Designing a nanobody against SUFU

Our target was Suppressor of fused protein, SUFU: MSTPESATVAFPHNWTADLLKTLPMIAPARQFTYPRQIAGEEDTLARGALLLMVRPPAGGSFLATCALGFTDPSVPSGLFPCPNPDELCAVAGGYAYIIDTLQPERSTHIPLKPVVEVLPVPSHHLLVFTGFHTIYAWGANGQAWHTQRLSWEGIRITGIEGDALHGTGWNMLTDQDVPFTVDLRNGQHQGGGFS

We started from this nanobody: EVQLVESGGRLVRTGGSLRLSCAASGDIIRKVRMGWFRQAPGKEREVVAEITRTPGLAWHADFVKGRFTISRDNAKNTVYLQMNSLKPEDTAVYYCAADGGSEKEGEYDHWGQGTQVTVSS

Here is the predicted structure of the unmutated complex.
Amino acid sequence: MSTPESATVAFPHNWTADLLKTLPMIAPARQFTYPRQIAGEEDTLARGALLLMVRPPAGGSFLATCALGFTDPSVPSGLFPCPNPDELCAVAGGYAYIIDTLQPERSTHIPLKPVVEVLPVPSHHLLVFTGFHTIYAWGANGQAWHTQRLSWEGIRITGIEGDALHGTGWNMLTDQDVPFTVDLRNGQHQGGGFS
Amino acid sequence: EVQLVESGGRLVRTGGSLRLSCAASGDIIRKVRMGWFRQAPGKEREVVAEITRTPGLAWHADFVKGRFTISRDNAKNTVYLQMNSLKPEDTAVYYCAADGGSEKEGEYDHWGQGTQVTVSS
């Protein structure tokens, strides 16, 4: 179960933000589109967008337009605080963007297409993203780690015990979901559905 | 061994419709991510559409925007590309591809031989 709108968040943050259903009647002076890539993708918003009014602690409000990856409701959309309290994570149809709210032209597109689950892990100061094949972790200073392939397709997180993140990955050859563990400190794994 | 066989490519007029099929045989890959790509003469191969295993999420390139639809029939181990409102710039060899174990996210390592689609003025 994804948490598309939930601010079920374990990290303090210095910004506030609101999801918008439609563009504001009065256009904000500060606007940013994610991804910023323009050449050859002049209509990166063809699948729609997640719209946010972001209010950082300084520097003035801005409109963030986050291009949707997938339109299927089974992938998440929503807002998440990050281990860095000045960063915001916007997930738009499984495309996850980390936005520096103090310098909104700076952003990172999480390299999972799609992200199927976002899991805050405050004990390790990580925001953890699950894709179909791998798991990616974002810390206070940027990318913390990215696992090797854990699954032929499909990952389920089953829990956390100490430094171990537990889950299952699918093995196509046996048609079985196979347990794995990932060390939250470095992203190294044991087990999983991908041999 | 996985084999992918495309079919359905032919000559059609501008504005016409065409349905491509990709039958997978050999080792069963009915539950992996698959995609359609195309390559026009003198151009690089480009992604047209992708469809995931579960829940079968479909993604289409921006230039397709409503004209093409990828779908799959897992019982027949077949992926389709429905192509409507065809334009001359859609002329290309269309390839089916499957993720057969690539280490990198989103890479494909099994490819069919391709089927030619030609759209006349």
């Amino acid at each position: 179960m994804s948490t598309p709108e939930s601010a079920t968040v374990a990290f303090p943050h210095n910004w506030t933000a609101d999801l918008l259903k439609t563009l504001p009647m009065i256009a904000p002076a500060r606007q940013f589109t994610y991804p910023r890539q323009i050449a050859g993708e002049e209509d990166t918003l063809a699948r729609g967008a997640l719209l946010l009014m972001v209010r950082p602690p300084a520097g003035g409000s801005f409109l963030a337009t986050c291009a949707l990856g997938f339109t299927d409701p089974s992938v998440p959309s929503g807002l998440f605080p990050c281990p860095n309290p000045d960063e915001l994570c916007a997930v738009a149809g499984g495309y996850a963007y980390i936005i520096d709210t103090l310098q909104p032209e700076r952003s990172t597109h999480i390299p999972l297409k799609p992200v199927v689950e976002v899991l805050p892990v405050p004990s390790h100061h990580l925001l953890v993203f699950t894709g179909f094949h791998t798991i990616y972790a974002w810390g206070a200073n940027g990318q913390a780690w990215h696992t090797q392939r854990l699954s032929w397709e499909g990952i389920r997180i089953t829990g956390i015990e100490g430094d171990a993140l537990h889950g299952t990955g699918w093995n196509m050859l046996t048609d079985q979901d196979v347990p794995f563990t990932v060390d939250l400190r470095n992203g190294q794994h044991q087990g999983g559905g991908f041999s | 061994e996985v084999q992918l066989v495309e079919s359905g490519g032919r000559l059609v007029r501008t504005g016409g419709s065409l349905r491509l099929s990709c039958a997978a045989s050999g080792d069963i890959i009915r539950k992996v991510r698959m995609g359609w790509f195309r390559q026009a003469p003198g151009k690089e191969r480009e992604v047209v559409a992708e469809i995931t295993r579960t829940p079968g999420l479909a993604w289409h390139a921006d230039f397709v925007k409503g004209r093409f639809t990828i779908s799959r029939d897992n019982a027949k181990n077949t992926v389709y590309l429905q192509m409507n409102s065809l334009k001359p710039e859609d002329t290309a060899v269309y390839y089916c591809a499957a993720d057969g174990g690539s280490e990198k996210e989103g890479e494909y390592d099994h490819w069919g031989q391709g089927t030619q689609v030609t759209v006349s003025s």

All the structures and binding effects here were computed rather than measured, so they could be mistaken.

The first candidate was R33Y+P55S+W59Y, and the predictions left the starting design as the better binder. In the nanobody's CDR1, Arg33 had made hydrogen bonds with SUFU's Lys113 and Glu153. In CDR2, Pro55 had no lasting contact, while Trp59 rested against SUFU's Arg47 and Phe70. Tyrosine's smaller ring may have covered that patch less well, but the candidate could not be placed reliably on the target, so we had no new contacts to inspect.

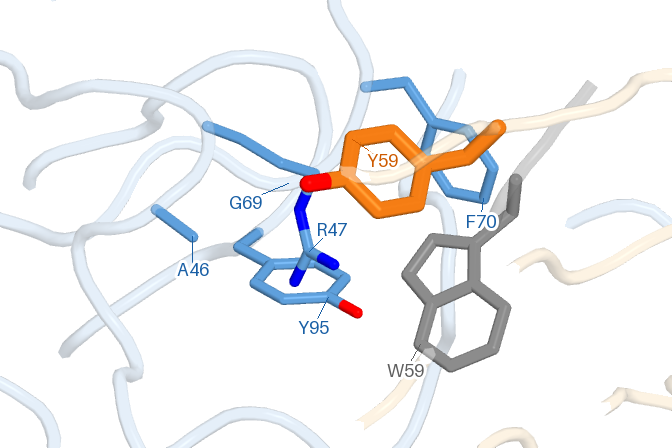
W59Y near SUFU's Arg47, Phe70 and Tyr95, with the old side chain in gray, the new one in orange and target residues in blue. In every panel, a dashed line is a polar contact in that particular model; the text goes by what most predictions agree on, which may be fewer bonds.

In the R53V+S102F candidate, the nanobody's predicted hold on SUFU was weaker, and no trustworthy complex emerged. Arg53 in CDR2 had hydrogen-bonded with the target's Glu153 and lain against Trp170, a reach that short, branched valine probably could not match. Ser102 in CDR3 had bonded to the target's Arg149 through its backbone. Phenylalanine has the same backbone atoms, although its bulk could have moved them.

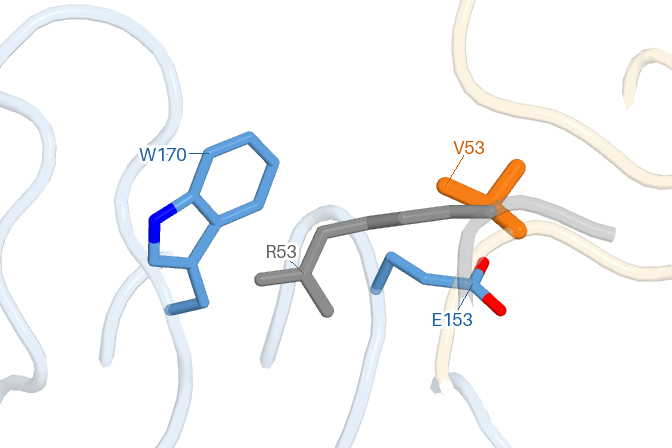
R53V beside SUFU's Glu153 and Trp170.

Next, L57F+G101D was flagged for a predicted loss of affinity. Leu57 in CDR2 had sat against SUFU's Phe70 and Asp72, and Gly101 in CDR3 had just brushed its Arg149, Trp152 and Phe194. Glycine allows backbone turns that other residues resist, so it can matter while touching very little. Either a distorted loop or an oversized ring was plausible, but the new arrangement was too uncertain to tell.

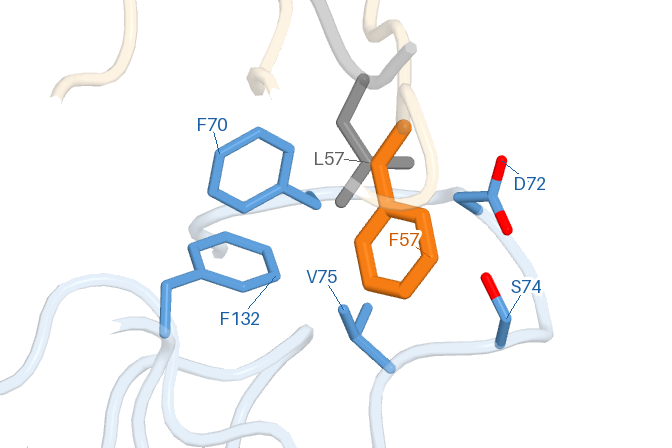
L57F among SUFU's Phe70, Asp72, Val75 and Phe132.

The calculations classed I28L+R53K+L57M as affinity-reducing, again without settling on a binding position. Ile28 in CDR1 had only grazed the target's Met172, whereas the nanobody's Arg53 and Leu57 were well engaged. These replacements look mild, but lysine keeps arginine's charge without its flat end group, and methionine is more flexible than leucine. Shape may therefore have mattered as well as chemical class.

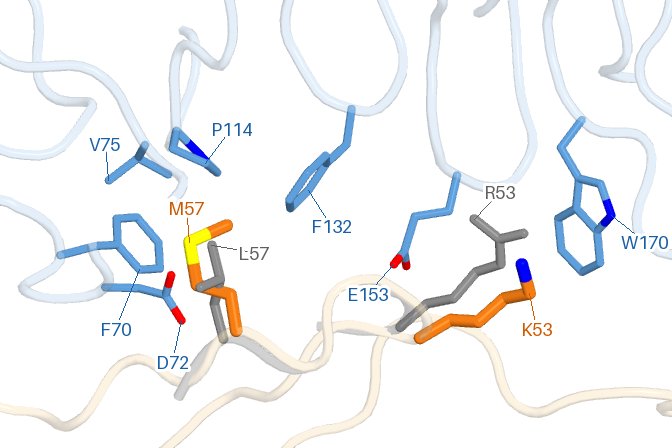
L57M and R53K with SUFU's Phe70, Asp72, Glu153 and Trp170.

Set against SUFU, A58P+E103Q showed a large gain in predicted affinity. Glu103 in CDR3 had merely skimmed the target's Arg149 and Phe194, but glutamine formed a hydrogen bond to the backbone of Arg149. Its amide can donate such a bond, which a charged glutamate cannot. In CDR2, Pro58 touched the target's Phe70 as lightly as alanine had, so any benefit there may have come from stiffening the backbone. The nanobody's Arg33 lost its backbone bond to SUFU's Glu153. We could not divide the credit, and both replacements went forward in the best design so far.

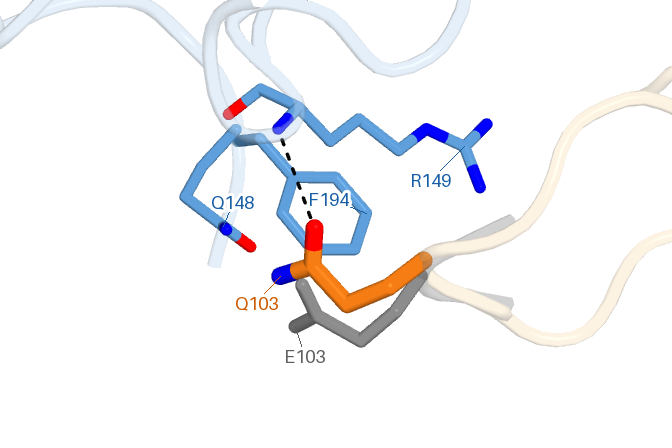
E103Q beside SUFU's Gln148, Arg149 and Phe194.

On that new background, W59P+D99G was predicted to strongly disfavor complex formation. The nanobody's Trp59 had been doing two jobs, packing against SUFU's Arg47 and Phe70 while hydrogen-bonding to Tyr95 and the backbone of Gly69. Asp99 in CDR3 had formed a salt bridge with the target's Arg149. No dependable structure resulted, but removing both a broad ring and a paired charge offered a likely explanation.

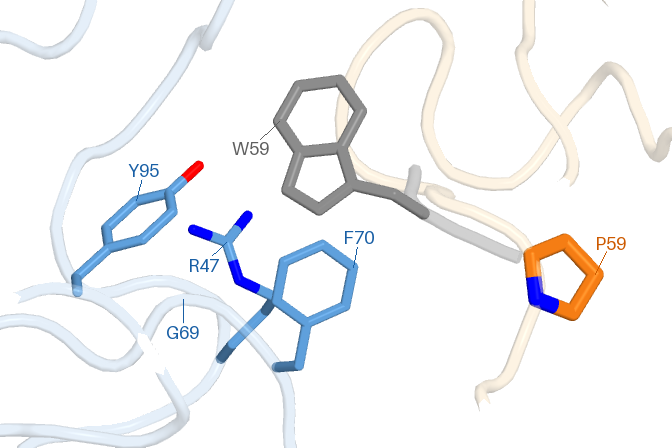
W59P with SUFU's Arg47, Gly69, Phe70 and Tyr95.

Faced with R53T+G100K, the best design so far remained by far the better predicted binder. Threonine is much shorter than the arginine that had spanned SUFU's Glu153 and Trp170. In CDR3, lysine put a long, charged chain where Gly100 had lightly met the target's Trp152. Either could have upset the fit, though the candidate's placement stayed unresolved.

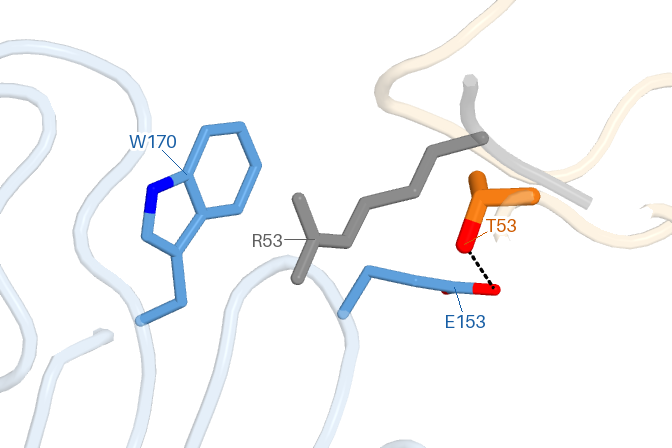
R53T next to SUFU's Glu153 and Trp170.

With L57I+G101Y+S102D, the modelled grip on the target was much weaker, and the new contacts could not be trusted. The nanobody's Leu57 had nestled against SUFU's Phe70, Asp72 and Val75, and isoleucine kept its greasy character while moving the branch point. The other replacements brought bulk and charge to two small CDR3 residues beside the target's Arg149, which may have been the greater disturbance.

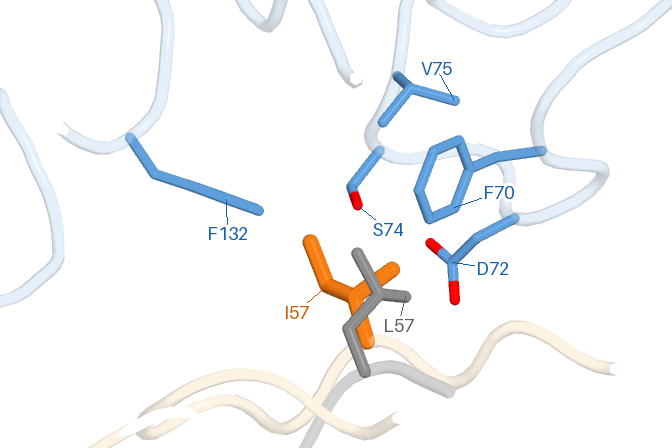
L57I among SUFU's Phe70, Asp72 and Val75.

K31R+R53K+G101Q drew a flag for a large computed drop in affinity. Lys31 in CDR1 had by now only a glancing contact with SUFU's Met172. The other replacements again disturbed the nanobody's arginine at the target's Glu153 and its glycine near Trp152. That made them the likelier suspects, although we had no reliable complex to confirm it.

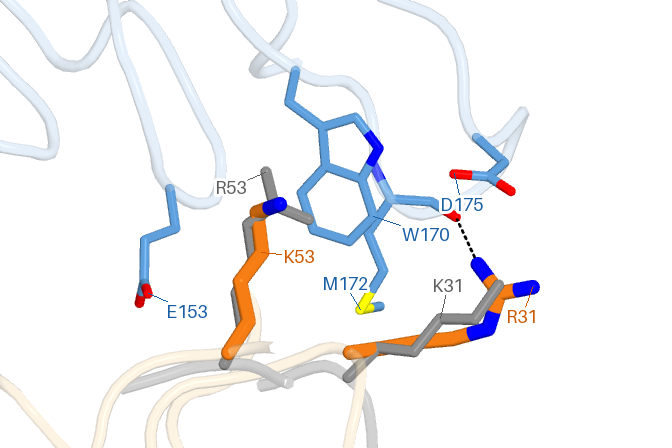
K31R and R53K with SUFU's Glu153, Trp170, Met172 and Asp175.

K31R+V32I+R33P, all in CDR1, was classed in the predictions as strongly affinity-reducing. Here we could compare contacts. Arg31 lost lysine's faint touch on SUFU's Met172, while Ile32 leaned on that methionine as valine had. Arg33 had brushed the target's Lys113, Phe132, His133 and Glu153, and proline brushed only Glu153. Such small differences did not explain so large a loss, though proline may have constrained the backbone awkwardly.

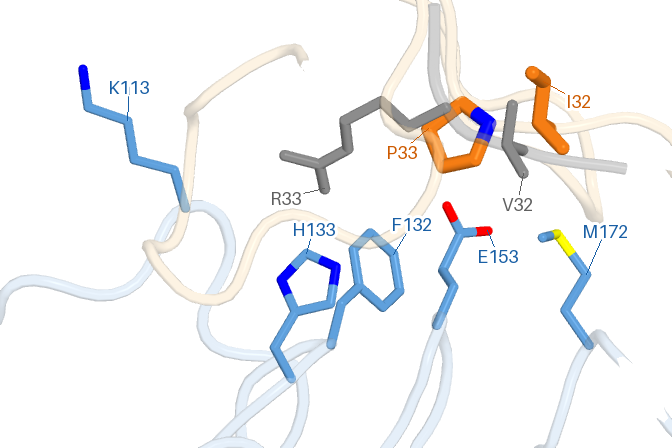
V32I and R33P near SUFU's Lys113, Phe132, Glu153 and Met172.

Evaluated against the target, T52A+P55K+L57I gave a gain in predicted affinity. Within CDR2, Ala52 kept threonine's packing against SUFU's Phe132 but gave up that against Glu153. Lys55 just reached the target's Ser74, and Ile57 kept leucine's partners, Phe70, Asp72 and Val75. Meanwhile the nanobody's unchanged Thr54 gained packing against Phe132 and hydrogen bonds to Glu153 through both backbone and side chain, perhaps because the smaller alanine made room. Framework Asp62 lost its contacts with SUFU's Thr44 and Ala46 and its salt bridge to Arg47. All three replacements joined the best design so far, which also showed that Ile57 could be accommodated.

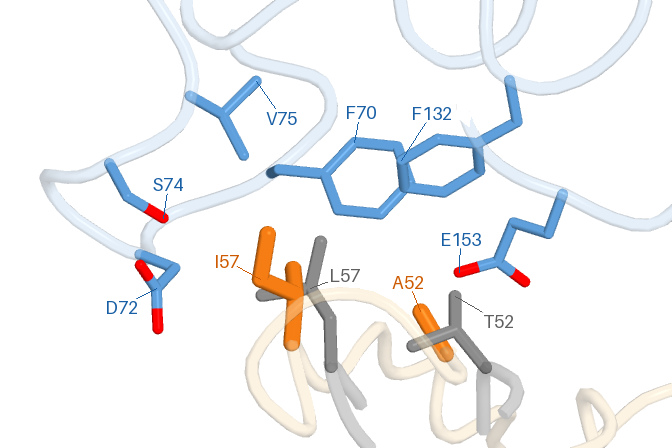
L57I and T52A with SUFU's Phe70, Val75, Phe132 and Glu153.

From there, T54I+G101K+S102Y was expected to make complex formation far less favorable. Isoleucine lacks the hydroxyl with which the nanobody's Thr54 had bonded to SUFU's Glu153, and two large side chains replaced the small CDR3 pair near the target's Arg149. Lost bonding and crowding were both reasonable guesses, since no convincing bound arrangement appeared.

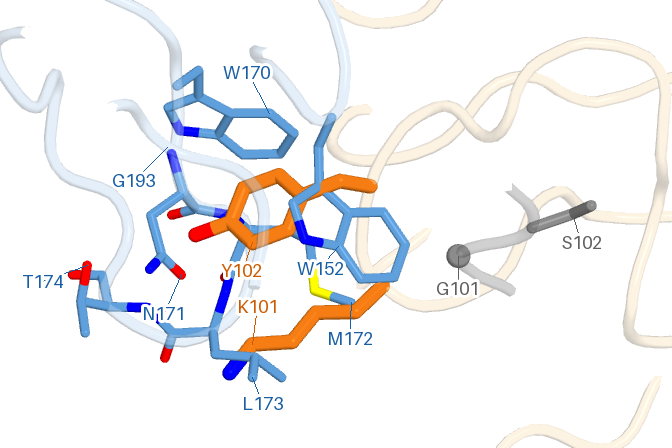
S102Y and G101K, laid onto the earlier design's pose, near SUFU's Trp152, Trp170 and Met172.

When W59V+G101V+S102E was tried, the best design so far stayed well ahead in predicted binding. Valine could hardly cover the surface that tryptophan had occupied at SUFU's Arg47 and Phe70. In CDR3, a glutamate near the target's Arg149 might sound attractive, but serine's bond there had come from its backbone, which a branched valine next door could have displaced. The candidate's own contacts remained unknown.

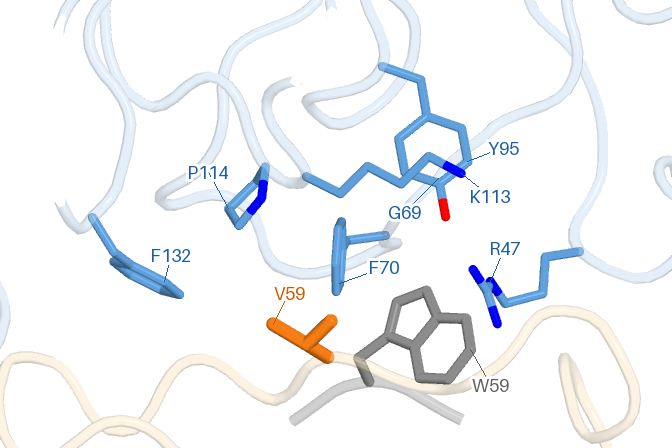
W59V among SUFU's Arg47, Gly69, Phe70 and Tyr95.

In I28V+I57T+W59F, the computed hold on SUFU was far weaker, with no clear docking position. The nanobody's Ile28 had by then settled against the target's Met172, Ile57 against Phe70 and Val75, and Trp59 against Arg47 and Phe70. Each replacement trimmed a hydrophobic side chain, and phenylalanine also lacks tryptophan's hydrogen-bonding ring nitrogen. Several modest losses may have added up.

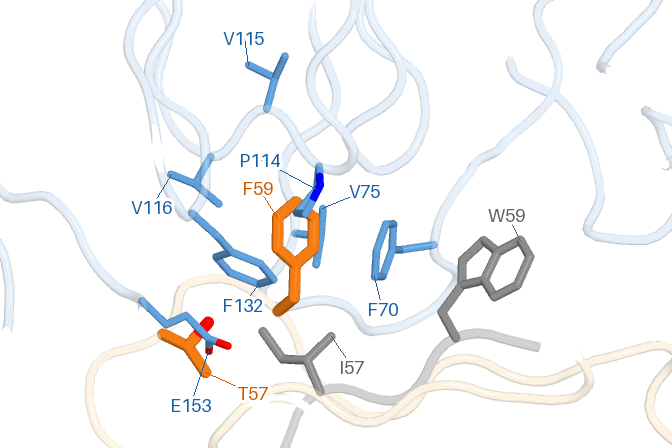
W59F and I57T, overlaid on the earlier design's pose, near SUFU's Phe70, Val75 and Phe132.

R33A+K104E+E105P was flagged for a predicted rise in affinity. The nanobody's Arg33 had at this stage packed against SUFU's Phe132 and formed a salt bridge with Glu153, whereas alanine scarcely reached Glu153. In CDR3, position 104 had no stable contact before or after, and Pro105 kept glutamate's packing against the target's His133 without its hydrogen bond. Those local changes did not explain a gain.

Elsewhere, the nanobody's Asp62 recovered its contact with SUFU's Thr44 and its salt bridge to Arg47, and Asp99 gained packing against Trp152. However, its Pro58 lost contact with the target's Asp72, and Gln103 lost its bond to the Arg149 backbone. The nanobody may have settled into a better overall seat, and all three replacements were carried forward.

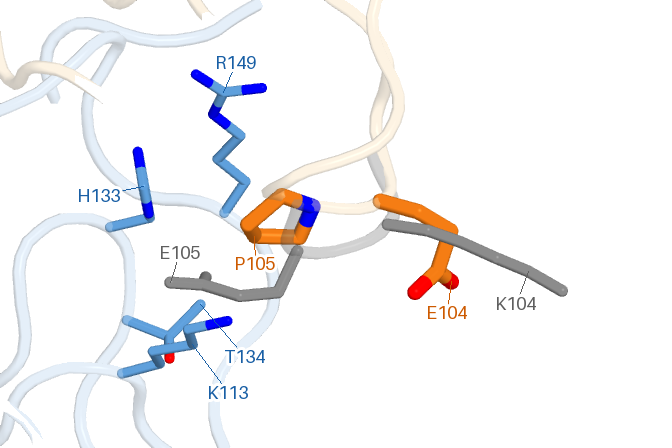
E105P and K104E with SUFU's Lys113, His133 and Arg149.

The prediction for T54S+I57L placed it among the affinity-reducing candidates. The nanobody's Ser54 kept the backbone bond to SUFU's Glu153 but lost the side-chain bond and the packing against Phe132. Threonine's methyl group may both fill space and help aim its hydroxyl. Leu57 still met the target's Phe70 and Asp72 but traded Val75 for Phe132, so either replacement could have contributed.

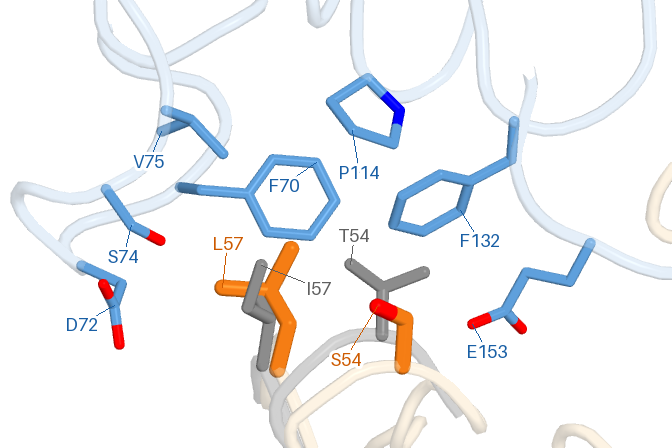
I57L and T54S beside SUFU's Phe70, Val75, Phe132 and Glu153.

Modelled against SUFU, R53K+D99E+G101A showed a large loss in affinity and no well-defined complex. The nanobody's Arg53 had engaged the target's Glu153 and Trp170, while Asp99 had paired with Arg149 and rested against Trp152. Both charges were preserved, and Gly101 gained only a methyl group, which suggested that length, shape or backbone freedom mattered at one or more of these positions.

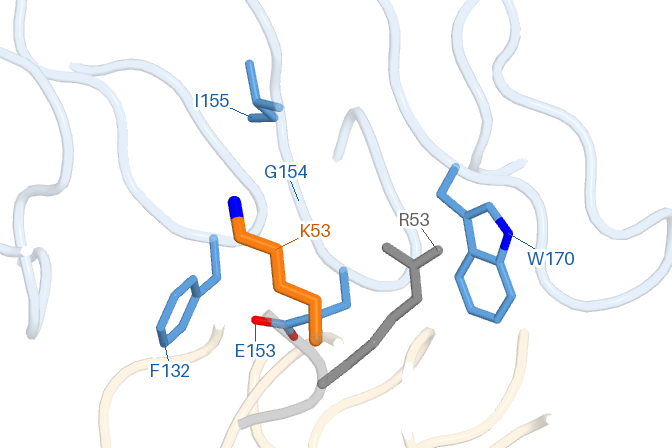
R53K near SUFU's Phe132, Glu153 and Trp170.

The best design overall was thus R33A+T52A+P55K+L57I+A58P+E103Q+K104E+E105P. It was predicted to bind far better than the start, with a confidently modelled interface.

Its sequence was: EVQLVESGGRLVRTGGSLRLSCAASGDIIRKVAMGWFRQAPGKEREVVAEIARTKGIPWHADFVKGRFTISRDNAKNTVYLQMNSLKPEDTAVYYCAADGGSQEPGEYDHWGQGTQVTVSS

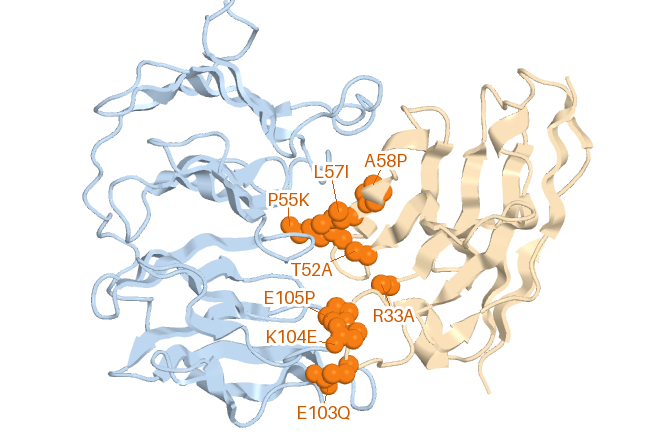
The whole final complex, with SUFU in pale blue, the nanobody in pale orange and side chains that differ from the start as orange spheres.

So what did SUFU want from a binder? In CDR2, the predictions favored a long arginine at 53 against the target's Glu153 and Trp170, a small residue at 52 and threonine at 54 against Phe132, a branched hydrophobic residue at 57 beside Phe70 and Val75, and tryptophan at 59 against Arg47 and Phe70. In CDR3, they favored a short acid at 99 and small residues at 100 to 102 around the target's Arg149 and Trp152, an amide at 103, which finally bonded to Gln148, and proline at 105 against His133. Around these, the nanobody's Val32 covered SUFU's Trp152 and Met172, while its Glu50, Asp62 and Lys65 formed salt bridges with the target's Lys113, Arg47 and Asp43, respectively.

The predictions argued against replacing the nanobody's Arg53, Thr54, Trp59 or Asp99, even conservatively, and against enlarging Gly101 or Ser102. Because replacements always came in groups, none of those preferences was isolated. Still, every predicted gain came from leaving that core intact and adjusting the residues around it.